# Reading a nanobody interface on the histidine utilization repressor, one swap at a time

The surface in question is a patch of neighbouring helices and loops on the histidine utilization repressor from Enterobacteriaceae, a bacterial transcription factor. It mixes greasy and aromatic side chains with charged ones, and includes a stretch of exposed backbone that a binder can pair with. The binder is a nanobody, a single antibody domain that meets its target mainly through three loops, CDR1, CDR2 and CDR3.

All structures and binding outcomes here are computed predictions; nothing has been measured in the lab.

Target sequence: MYSSRSRSAPAPFYETVKQDICKKIADGVWQPHDRIPSEAELVAQYGFSRMTINRALRELTDEGWLVRLQGVGTFVAEPKRPVRAV

Starting nanobody sequence: QVKLQQSGGGLVQPGGSLRLSCAASESVSGGYIMGWYRQAPGNQRELVATIFAGGVTNYADSVKGRFTISRDNAKNTVYLQMNNLEPGDTAVYYCNLELGSADGDGDIYWGQGTQVTVSS

Computed backbone of the complex, before any changes:
Amino acid sequence: MYSSRSRSAPAPFYETVKQDICKKIADGVWQPHDRIPSEAELVAQYGFSRMTINRALRELTDEGWLVRLQGVGTFVAEPKRPVRAV
Amino acid sequence: QVKLQQSGGGLVQPGGSLRLSCAASESVSGGYIMGWYRQAPGNQRELVATIFAGGVTNYADSVKGRFTISRDNAKNTVYLQMNNLEPGDTAVYYCNLELGSADGDGDIYWGQGTQVTVSS
Repeated sequence: MYSSRSRSAPAPFYETVKQDICKKIADGVWQPHDRIPSEAELVAQYGFSRMTINRALRELTDEGWLVRLQGVGTFVAEPKRPVRAV
Repeated sequence: QVKLQQSGGGLVQPGGSLRLSCAASESVSGGYIMGWYRQAPGNQRELVATIFAGGVTNYADSVKGRFTISRDNAKNTVYLQMNNLEPGDTAVYYCNLELGSADGDGDIYWGQGTQVTVSS
């Protein structure tokens, strides 16, 4: 008899999408200032609902990974760097 | 009540190749994630590769460039092509399927496991 169900719930799909996008940025698939696929393209590429993708993108933007320019696209943010001050 | 039936695996020499298959007992529509994990004796189960419903893939760093996950939707089957196998790839390989919603209260299903042994 093989196990057909885990004892723990999976992460919400929006969180899994966030993790995947961050890994791709860290791996250099997208560089700072690169335009990432549109929301509609990501819906198709992940196969998840628009609400799921939108939440992932909104949270990544709030967390500083992405910059959304309405009517233009979504871009990888410049990594924060130490500055000489303080 | 989705069941995952695995096939493939076996004994292979270093540098060899194997292809693992995992067939789901039912069509899966909507959002899902399928993947492969592995567990060597004495170790925790670790993620090897994932594929999202829309075709996006992701790989553990240790297998990147050597393993390829793919899917045949018509057969409800996911594959793991493993090339340039190393003794460190020796493990029991498990496929899984996550069916879920945006809320994260979906289900996880596991296959029965397939032994892969890389030894000279």

Residues are numbered sequentially along each chain, not by an antibody scheme.

In the starting model, CDR2 lies along the target's Y46 and Q45. Binder residues A53 and G54 form backbone-to-backbone hydrogen bonds with Y46, and G55 and V56 do the same with Q45. Beside them, binder F52 sits against the target's T16, D20, Y46 and F48, while I33 from CDR1 meets F13, T16 and F48. Binder N58 hydrogen-bonds to target D20. In CDR3, D107 forms a salt bridge with target R5, and I108 pairs with the backbone of S6. This design is the first baseline, and each trial is compared with the baseline of its moment.

1. Gain, loss or no change from A53S + G106N + I108E? A gain, by prediction, and all three swaps join the baseline. In CDR2, S53 keeps the backbone hydrogen bond with target Y46, and its side chain adds hydrogen bonds to the backbone of Y46 and G47. In CDR3, G106 had only grazed target P10; N106 rests against P10 and F13 and hydrogen-bonds to the backbone of A11. There is a cost: E108 keeps contact with P10 but gives up I108's backbone pairing with S6, and neighbouring D107 no longer lies against R5. The new polar contacts probably outweigh those losses, though the trial cannot divide the credit among the three swaps.

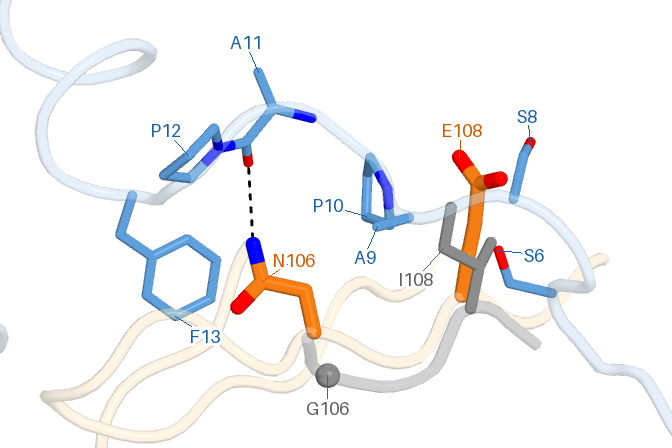
Close-up of I108E and G106N, with the old side chains in gray, the new ones in orange and target residues including P10, A11 and F13 in blue. Here and below, any dashes link polar atoms that lie close in one sampled model; the description keeps to bonds found in a majority of the models.

2. Does predicted binding survive F52L + G54R intact? No, it weakens by a large margin, and the baseline stays as it was. Both positions are in CDR2. F52 had been lying against target T16, D20, Y46 and F48, and G54 had been sharing a backbone hydrogen bond with Y46. The model of the variant gives no dependable interface, so there are no new contacts to read. Arginine puts a long, charged side chain where glycine has none, which may be hard to fit, but leucine also replaces an aromatic ring here, and this pair cannot say which swap does the harm.

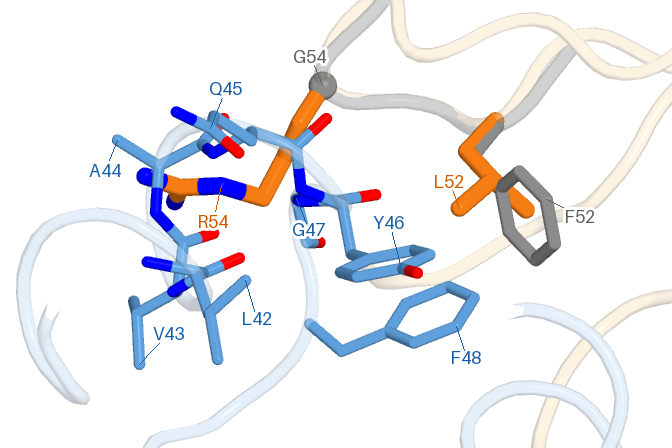
Close-up of F52L and G54R, with the variant laid onto the earlier design's pose, near target residues Q45, Y46, G47 and F48.

3. Is the G31T + G54L variant worth synthesizing if the goal is a stronger predicted hold on the target? No, it is predicted to do far worse, so neither swap is kept. G31, in CDR1, makes only light contact with target F13, G47 and F48, while G54 in CDR2 holds its backbone hydrogen bond with Y46. Once again the variant has no reliably placed interface. Both swaps add a side chain where the baseline has only a hydrogen, so crowding is a reasonable suspicion, with the blame unassigned between them.

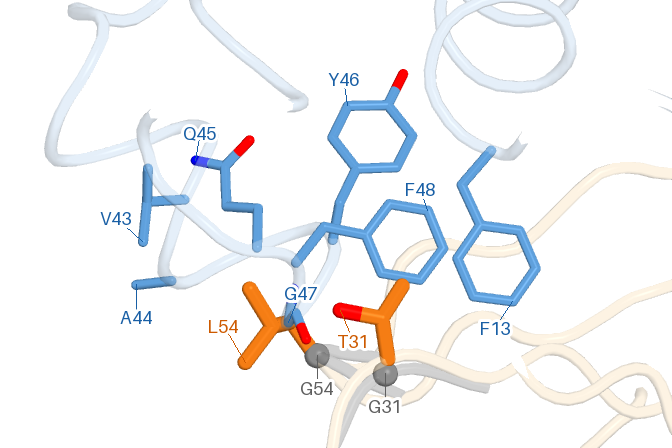
Close-up of G54L and G31T, with the variant laid onto the earlier design's pose, near target residues F13, Y46, G47 and F48.

4. Would I33N hurt how this binder sticks to the target? Yes, it's predicted to hurt badly, and I33 stays. This CDR1 isoleucine sits against the target's F13, T16 and F48, two of them aromatic. Asparagine is polar and brings no greasy surface to offer those rings, which likely explains the drop. The model no longer settles on a trustworthy interface, so the contacts of N33 can't be described. Since this swap was made alone, the predicted loss belongs to it.

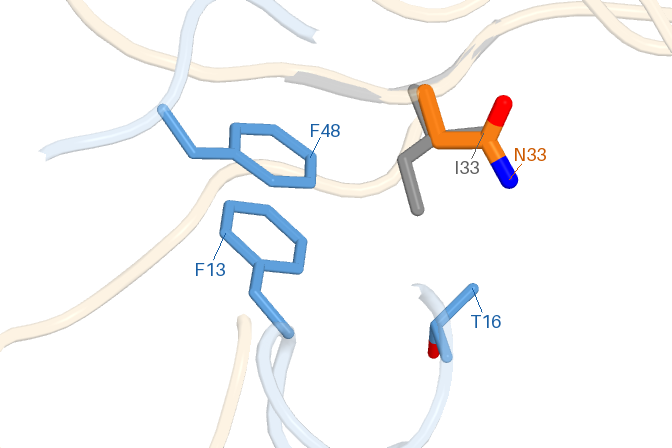
Close-up of I33N, with the variant laid onto the earlier design's pose, near target residues F13, T16 and F48.

5. Does the G54A variant enhance binding of the binder to the target? No, it is predicted to reduce binding sharply, and the baseline keeps its glycine. Alanine is the smallest step up from glycine, a single methyl group. Even so, the confident interface disappears, and with it any clear view of the backbone hydrogen bond that G54 makes with target Y46. The likely inference is that this point in CDR2 has little tolerance for any side chain at all. Here the swap stands alone, so the effect can be pinned to position 54.

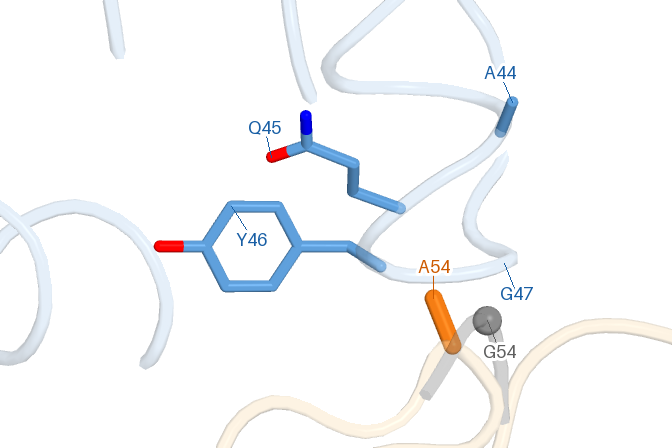
Close-up of G54A near target residues A44, Q45, Y46 and G47.

6. Gain, loss or no change from V56I + L99V? A predicted gain, and both swaps enter the baseline. V56, in CDR2, had touched the side chain of target Q45 while sharing a backbone hydrogen bond with it. I56 keeps both and also reaches Y46. Isoleucine is one carbon larger than valine, so a little extra greasy contact may be what helps. In CDR3, V99 stays at the edge of target F13, just as L99 did, and N58 loses its contact with K23. The listed changes point towards position 56, but the swaps were made together and their shares remain unknown.

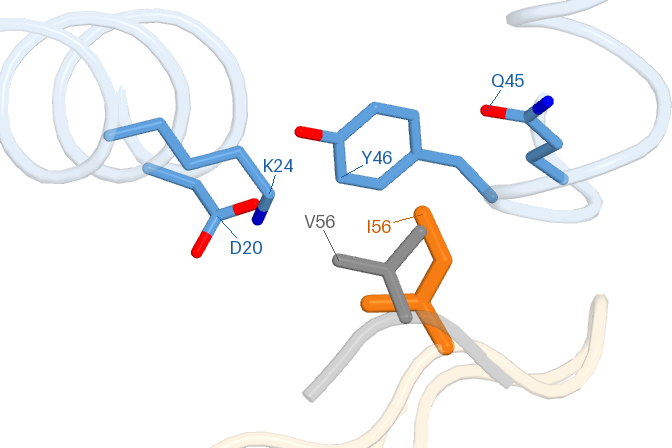
Close-up of V56I near target residues D20, K24, Q45 and Y46.

7. Does predicted binding survive G55S + G100R + G104V intact? No, it falls a long way, and all three glycines remain. In the baseline they are lightly placed: G55 of CDR2 near target Q45, and, in CDR3, G100 near F13 and G104 near P12. None makes a substantial contact. The variant has no confident interface to inspect. Three side chains arrive at once, including a long, charged arginine, so bulk near the surface is a plausible cause, but the trial can't tell one glycine from another.

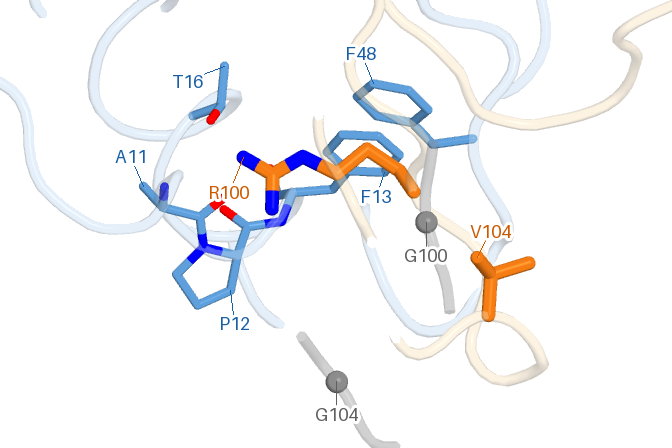
Close-up of G100R and G104V, with the variant laid onto the earlier design's pose, near target residues P12 and F13.

8. Is the I56L variant worth synthesizing if the goal is a stronger predicted hold on the target? Yes, likely worth it: the prediction improves, and L56 replaces I56 in the baseline. The two residues have the same number of atoms and differ only in where the side chain branches. Their contacts are the same too, a backbone hydrogen bond with target Q45 and side-chain contact with Q45 and Y46. The contacts therefore don't explain the gain. A slightly better fit of leucine's shape is possible, but that is a guess.

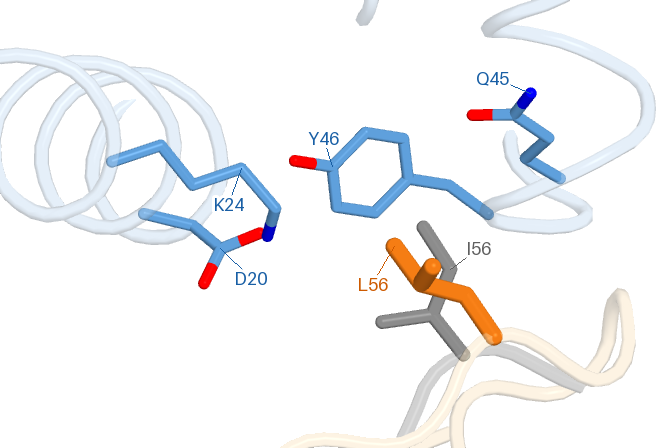
Close-up of I56L near target residues D20, K24, Q45 and Y46.

9. Would E98T hurt how this binder sticks to the target? No, likely no real effect, and the baseline keeps E98. This CDR3 residue rests against target P10 and F13, and threonine touches the same two. The swap removes a negative charge and shortens the side chain, yet the predicted binding stays level. The charge is probably doing little here, which makes sense beside a proline and a phenylalanine.

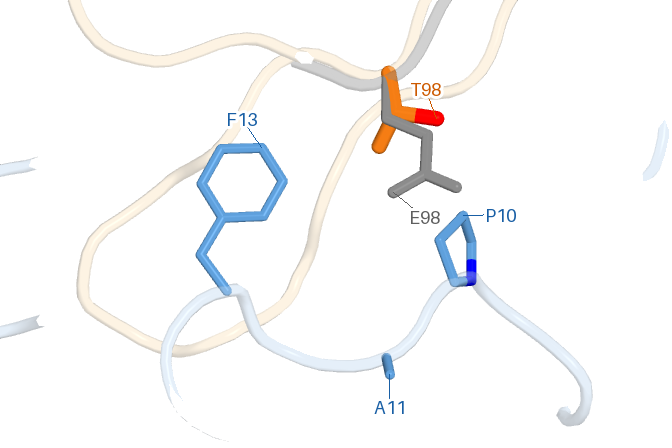
Close-up of E98T near target residues P10, A11 and F13.

10. Does the G54N + S101L variant enhance binding of the binder to the target? No, it is predicted to reduce binding greatly, and neither swap is carried forward. G54 is the CDR2 glycine whose backbone bonds to target Y46; S101, in CDR3, has no steady contact with the target. The variant lacks a dependable interface. The result is in keeping with the loss from G54A alone, which suggested no room for a side chain at 54, though a contribution from S101L can't be excluded.

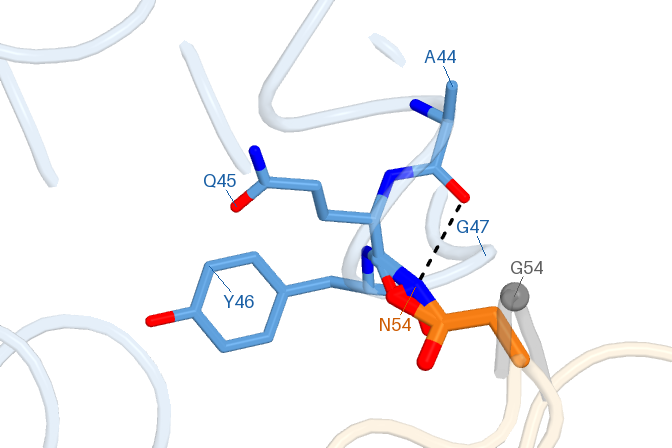
Close-up of G54N near target residues A44, Q45, Y46 and G47.

11. Gain, loss or no change from I33L + F52Y? A loss, by prediction, so the baseline is unchanged. L33 still meets target F13 but lets go of T16 and F48, which I33 also touched. Y52 holds the same neighbours as F52: T16, Y46 and F48. Elsewhere, binder N58 loses its hydrogen bond to K24. The narrower reach of L33 may be part of the problem, but the added hydroxyl of tyrosine came with it, and the two effects remain entangled.

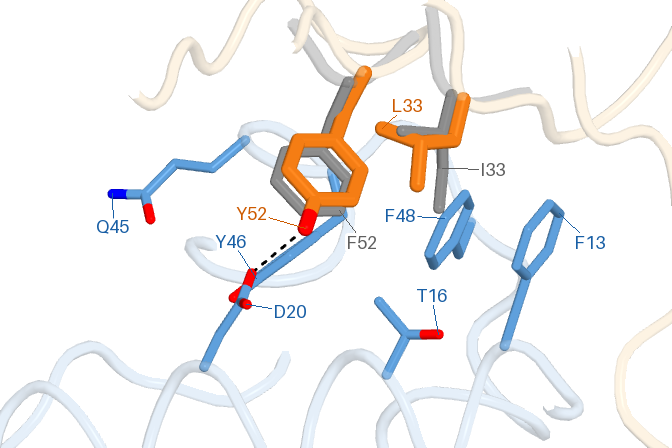
Close-up of F52Y and I33L near target residues F13, T16, Y46 and F48.

12. Does predicted binding survive S53H + G100A intact? No, it weakens, and S53 and G100 stay. H53 retains the backbone hydrogen bond with target Y46 and a side-chain hydrogen bond to the backbone of G47, but loses the one S53's side chain made to the backbone of Y46. It does gain contact with G47, and A100 now sits against F13. These additions bring no predicted benefit. Histidine is much bulkier than serine and may suit this spot less, with the caveat that G100A changed too.

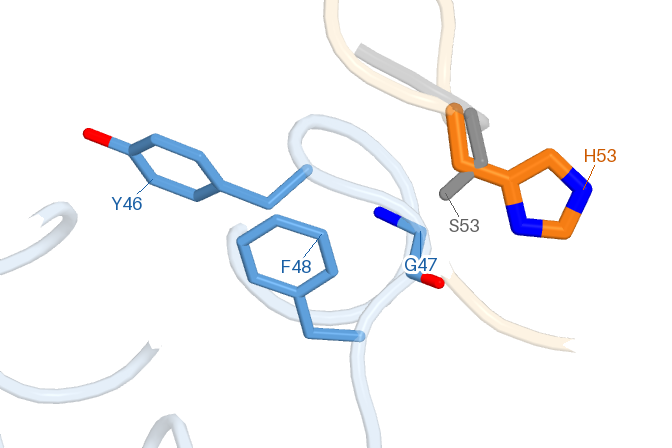
Close-up of S53H near target residues Y46, G47 and F48.

13. Is the G31P + D103S variant worth synthesizing if the goal is a stronger predicted hold on the target? No, the model expects a weaker one, and the baseline holds. P31 in CDR1 lies more firmly against target F13 and F48 than glycine did. Position 103, in CDR3, has no steady target contact before or after. The extra contact at 31 thus fails to bring a predicted benefit. Proline's rigid ring may disturb the loop, but the contacts don't show this, and the two swaps were not separated.

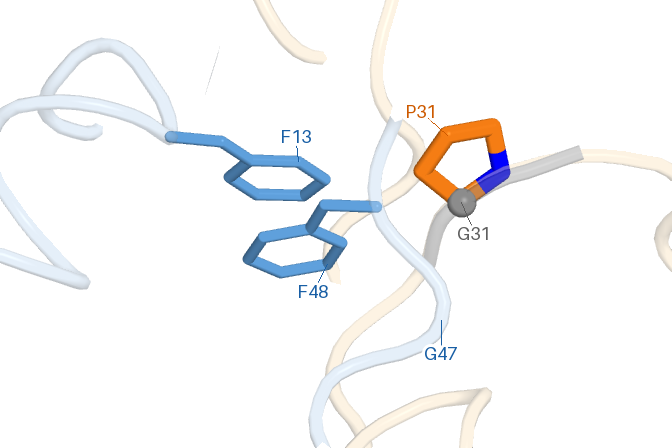
Close-up of G31P near target residues F13, G47 and F48.

14. Would F52L hurt how this binder sticks to the target? Yes, it's predicted to hurt severely, and F52 remains. L52 still touches target Y46 and F48 but no longer T16. The damage spreads along CDR2: S53 loses its backbone hydrogen bond with Y46, and N58 loses its hydrogen bond to K24. Leucine is smaller than phenylalanine and has no aromatic ring, so it probably fills this site poorly. Tested alone, the swap suggests that phenylalanine matters here in its own right.

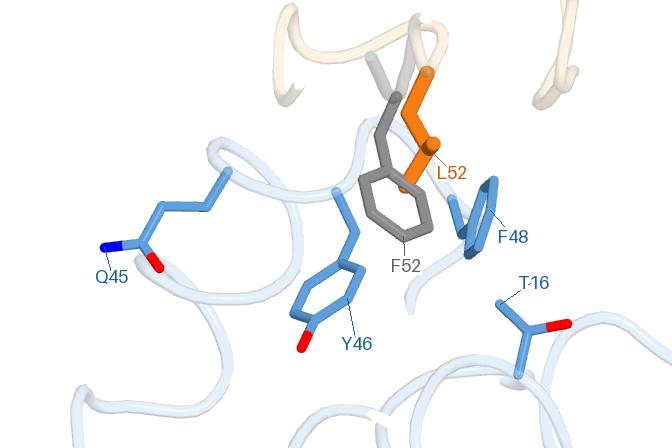
Close-up of F52L near target residues T16, Q45, Y46 and F48.

15. Does the G31L variant enhance binding of the binder to the target? No, it is predicted to reduce binding by a large margin, and G31 is kept. The CDR1 glycine only skims target F13, G47 and F48. Leucine might look attractive beside two aromatic rings, yet the model loses its confident interface. The likely reason is size: a bulky side chain where the baseline has none. With no other swap present, the predicted loss is position 31's own.

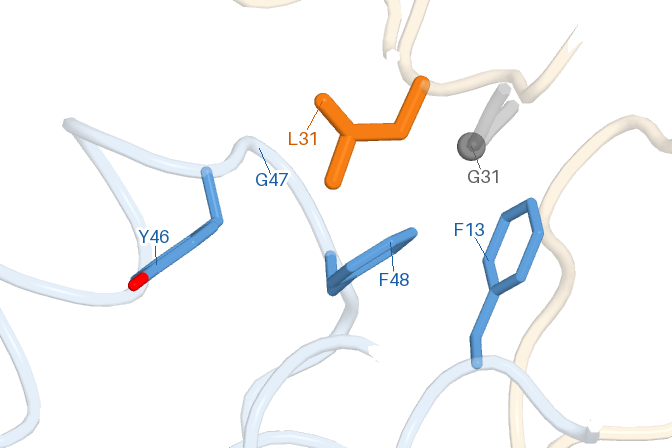
Close-up of G31L near target residues F13, Y46, G47 and F48.

16. Gain, loss or no change from E98D? No change is predicted, and E98 stays in the baseline. Aspartate keeps the negative charge on a shorter side chain. It still touches target P10 but no longer reaches F13. Losing that contact costs nothing noticeable, so this CDR3 side chain's hold on F13 is probably a minor part of the interface.

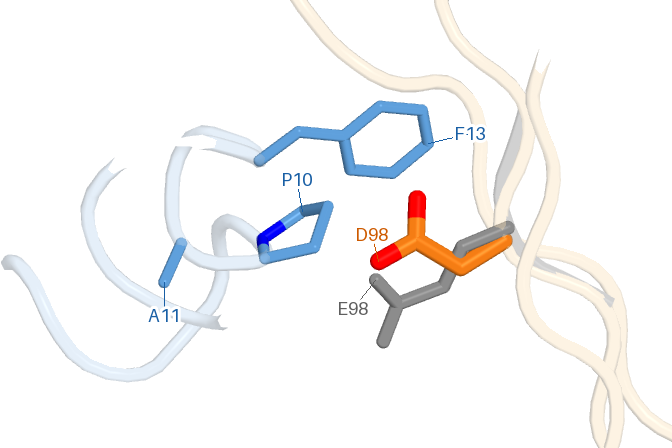
Close-up of E98D near target residues P10, A11 and F13.

17. Does predicted binding survive L56P intact? No, it drops steeply, and L56 stays. In the baseline, this CDR2 leucine combines a backbone hydrogen bond with target Q45 and side-chain contact with Q45 and Y46. With proline, no trustworthy interface is left to examine. Proline's ring constrains its own backbone, a likely handicap at a position that works partly through its backbone.

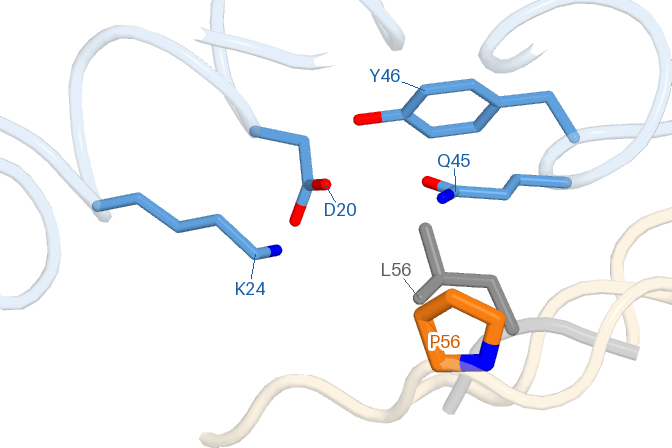
Close-up of L56P near target residues D20, K24, Q45 and Y46.

18. Is the G31I + N58S variant worth synthesizing if the goal is a stronger predicted hold on the target? No, it is predicted to be a step down, and both swaps are dropped. I31 in CDR1 gains contact with target F13, F48 and S49, and S58 in CDR2 keeps the hydrogen bonds to D20 and K24 that N58 made. There are further additions: L56 touches K24, the backbone of Y59 hydrogen-bonds to K23, and D61 forms a salt bridge with K23. On contacts alone this looks richer, so they don't explain the loss.

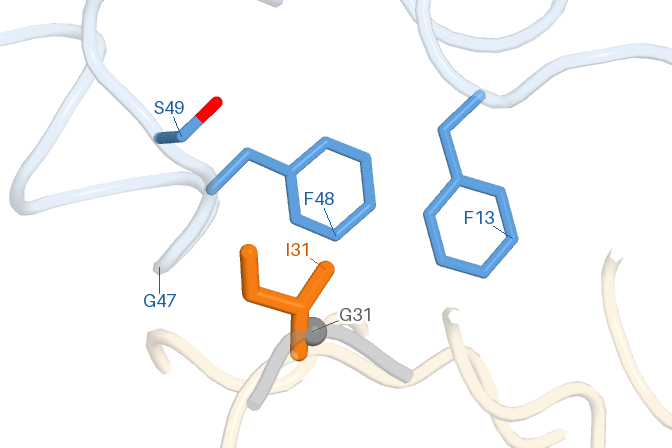
Close-up of G31I near target residues F13, G47, F48 and S49.

19. Would D103T hurt how this binder sticks to the target? No, likely no real effect, and the baseline keeps D103. This CDR3 residue has no steady contact with the target, and neither does its replacement. Exchanging a charged side chain for a neutral one would be expected to matter little where neither has a partner on the target.

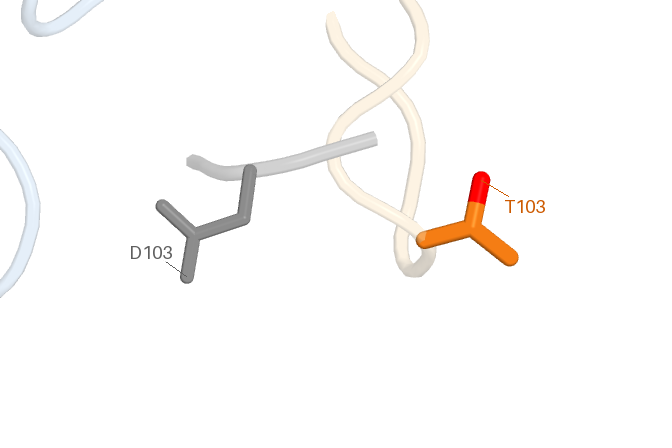
Close-up of D103T, with the old binder laid onto the new pose and no target residue close enough to be drawn.

The best design overall is the baseline that took shape in trials 1, 6 and 8. It carries A53S, V56L, L99V, G106N and I108E, and is predicted to bind far better than the start, through a confidently modelled interface.

Final nanobody sequence: QVKLQQSGGGLVQPGGSLRLSCAASESVSGGYIMGWYRQAPGNQRELVATIFSGGLTNYADSVKGRFTISRDNAKNTVYLQMNNLEPGDTAVYYCNLEVGSADGDNDEYWGQGTQVTVSS

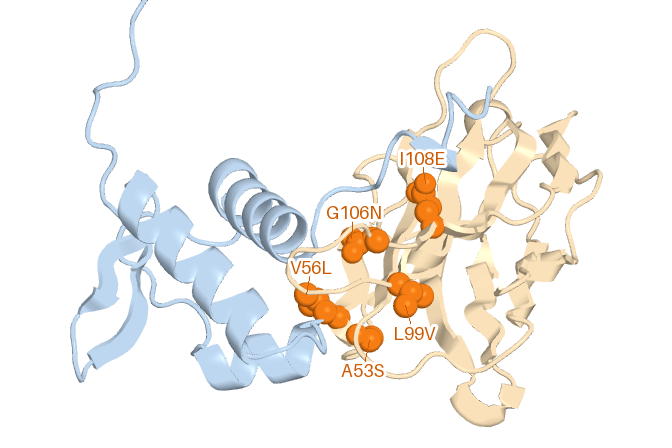
The whole final complex, with the target in pale blue, the binder in pale orange and the side chains that differ from the start as orange spheres.

What does this target want from a binder? The predictions favor a CDR2 that lies close along Y46 and Q45, backbone to backbone. Position 54 should be glycine: alanine alone was very costly, and every variant with a larger residue there also failed badly. Position 56 favors a greasy, branched side chain, with leucine ahead of isoleucine; proline is to be avoided. Serine at 53 looks suitable for reaching the backbone of Y46 and G47, while histidine did worse in company with G100A.

Around the target's F13, T16 and F48, the predictions favor isoleucine at 33 and phenylalanine at 52. Asparagine at 33 and leucine at 52 are each strongly disfavored alone; leucine at 33 and tyrosine at 52 were tried only together, and lost. Next door, position 31 favors glycine. Leucine there is harmful alone, and threonine, proline and isoleucine all appeared in losing combinations, even when proline and isoleucine added contact.

Along the target's P10 to F13 loop, asparagine at 106 and glutamate at 108 belong to a winning set, but their separate worth is untested. Position 98 is forgiving, and 103 accepts threonine without penalty. Glycines 55, 100 and 104 are safest left alone, though their individual roles are unresolved. The broader lesson is that more contacts do not guarantee a better prediction: here, fit at a few tight positions seems to count for more.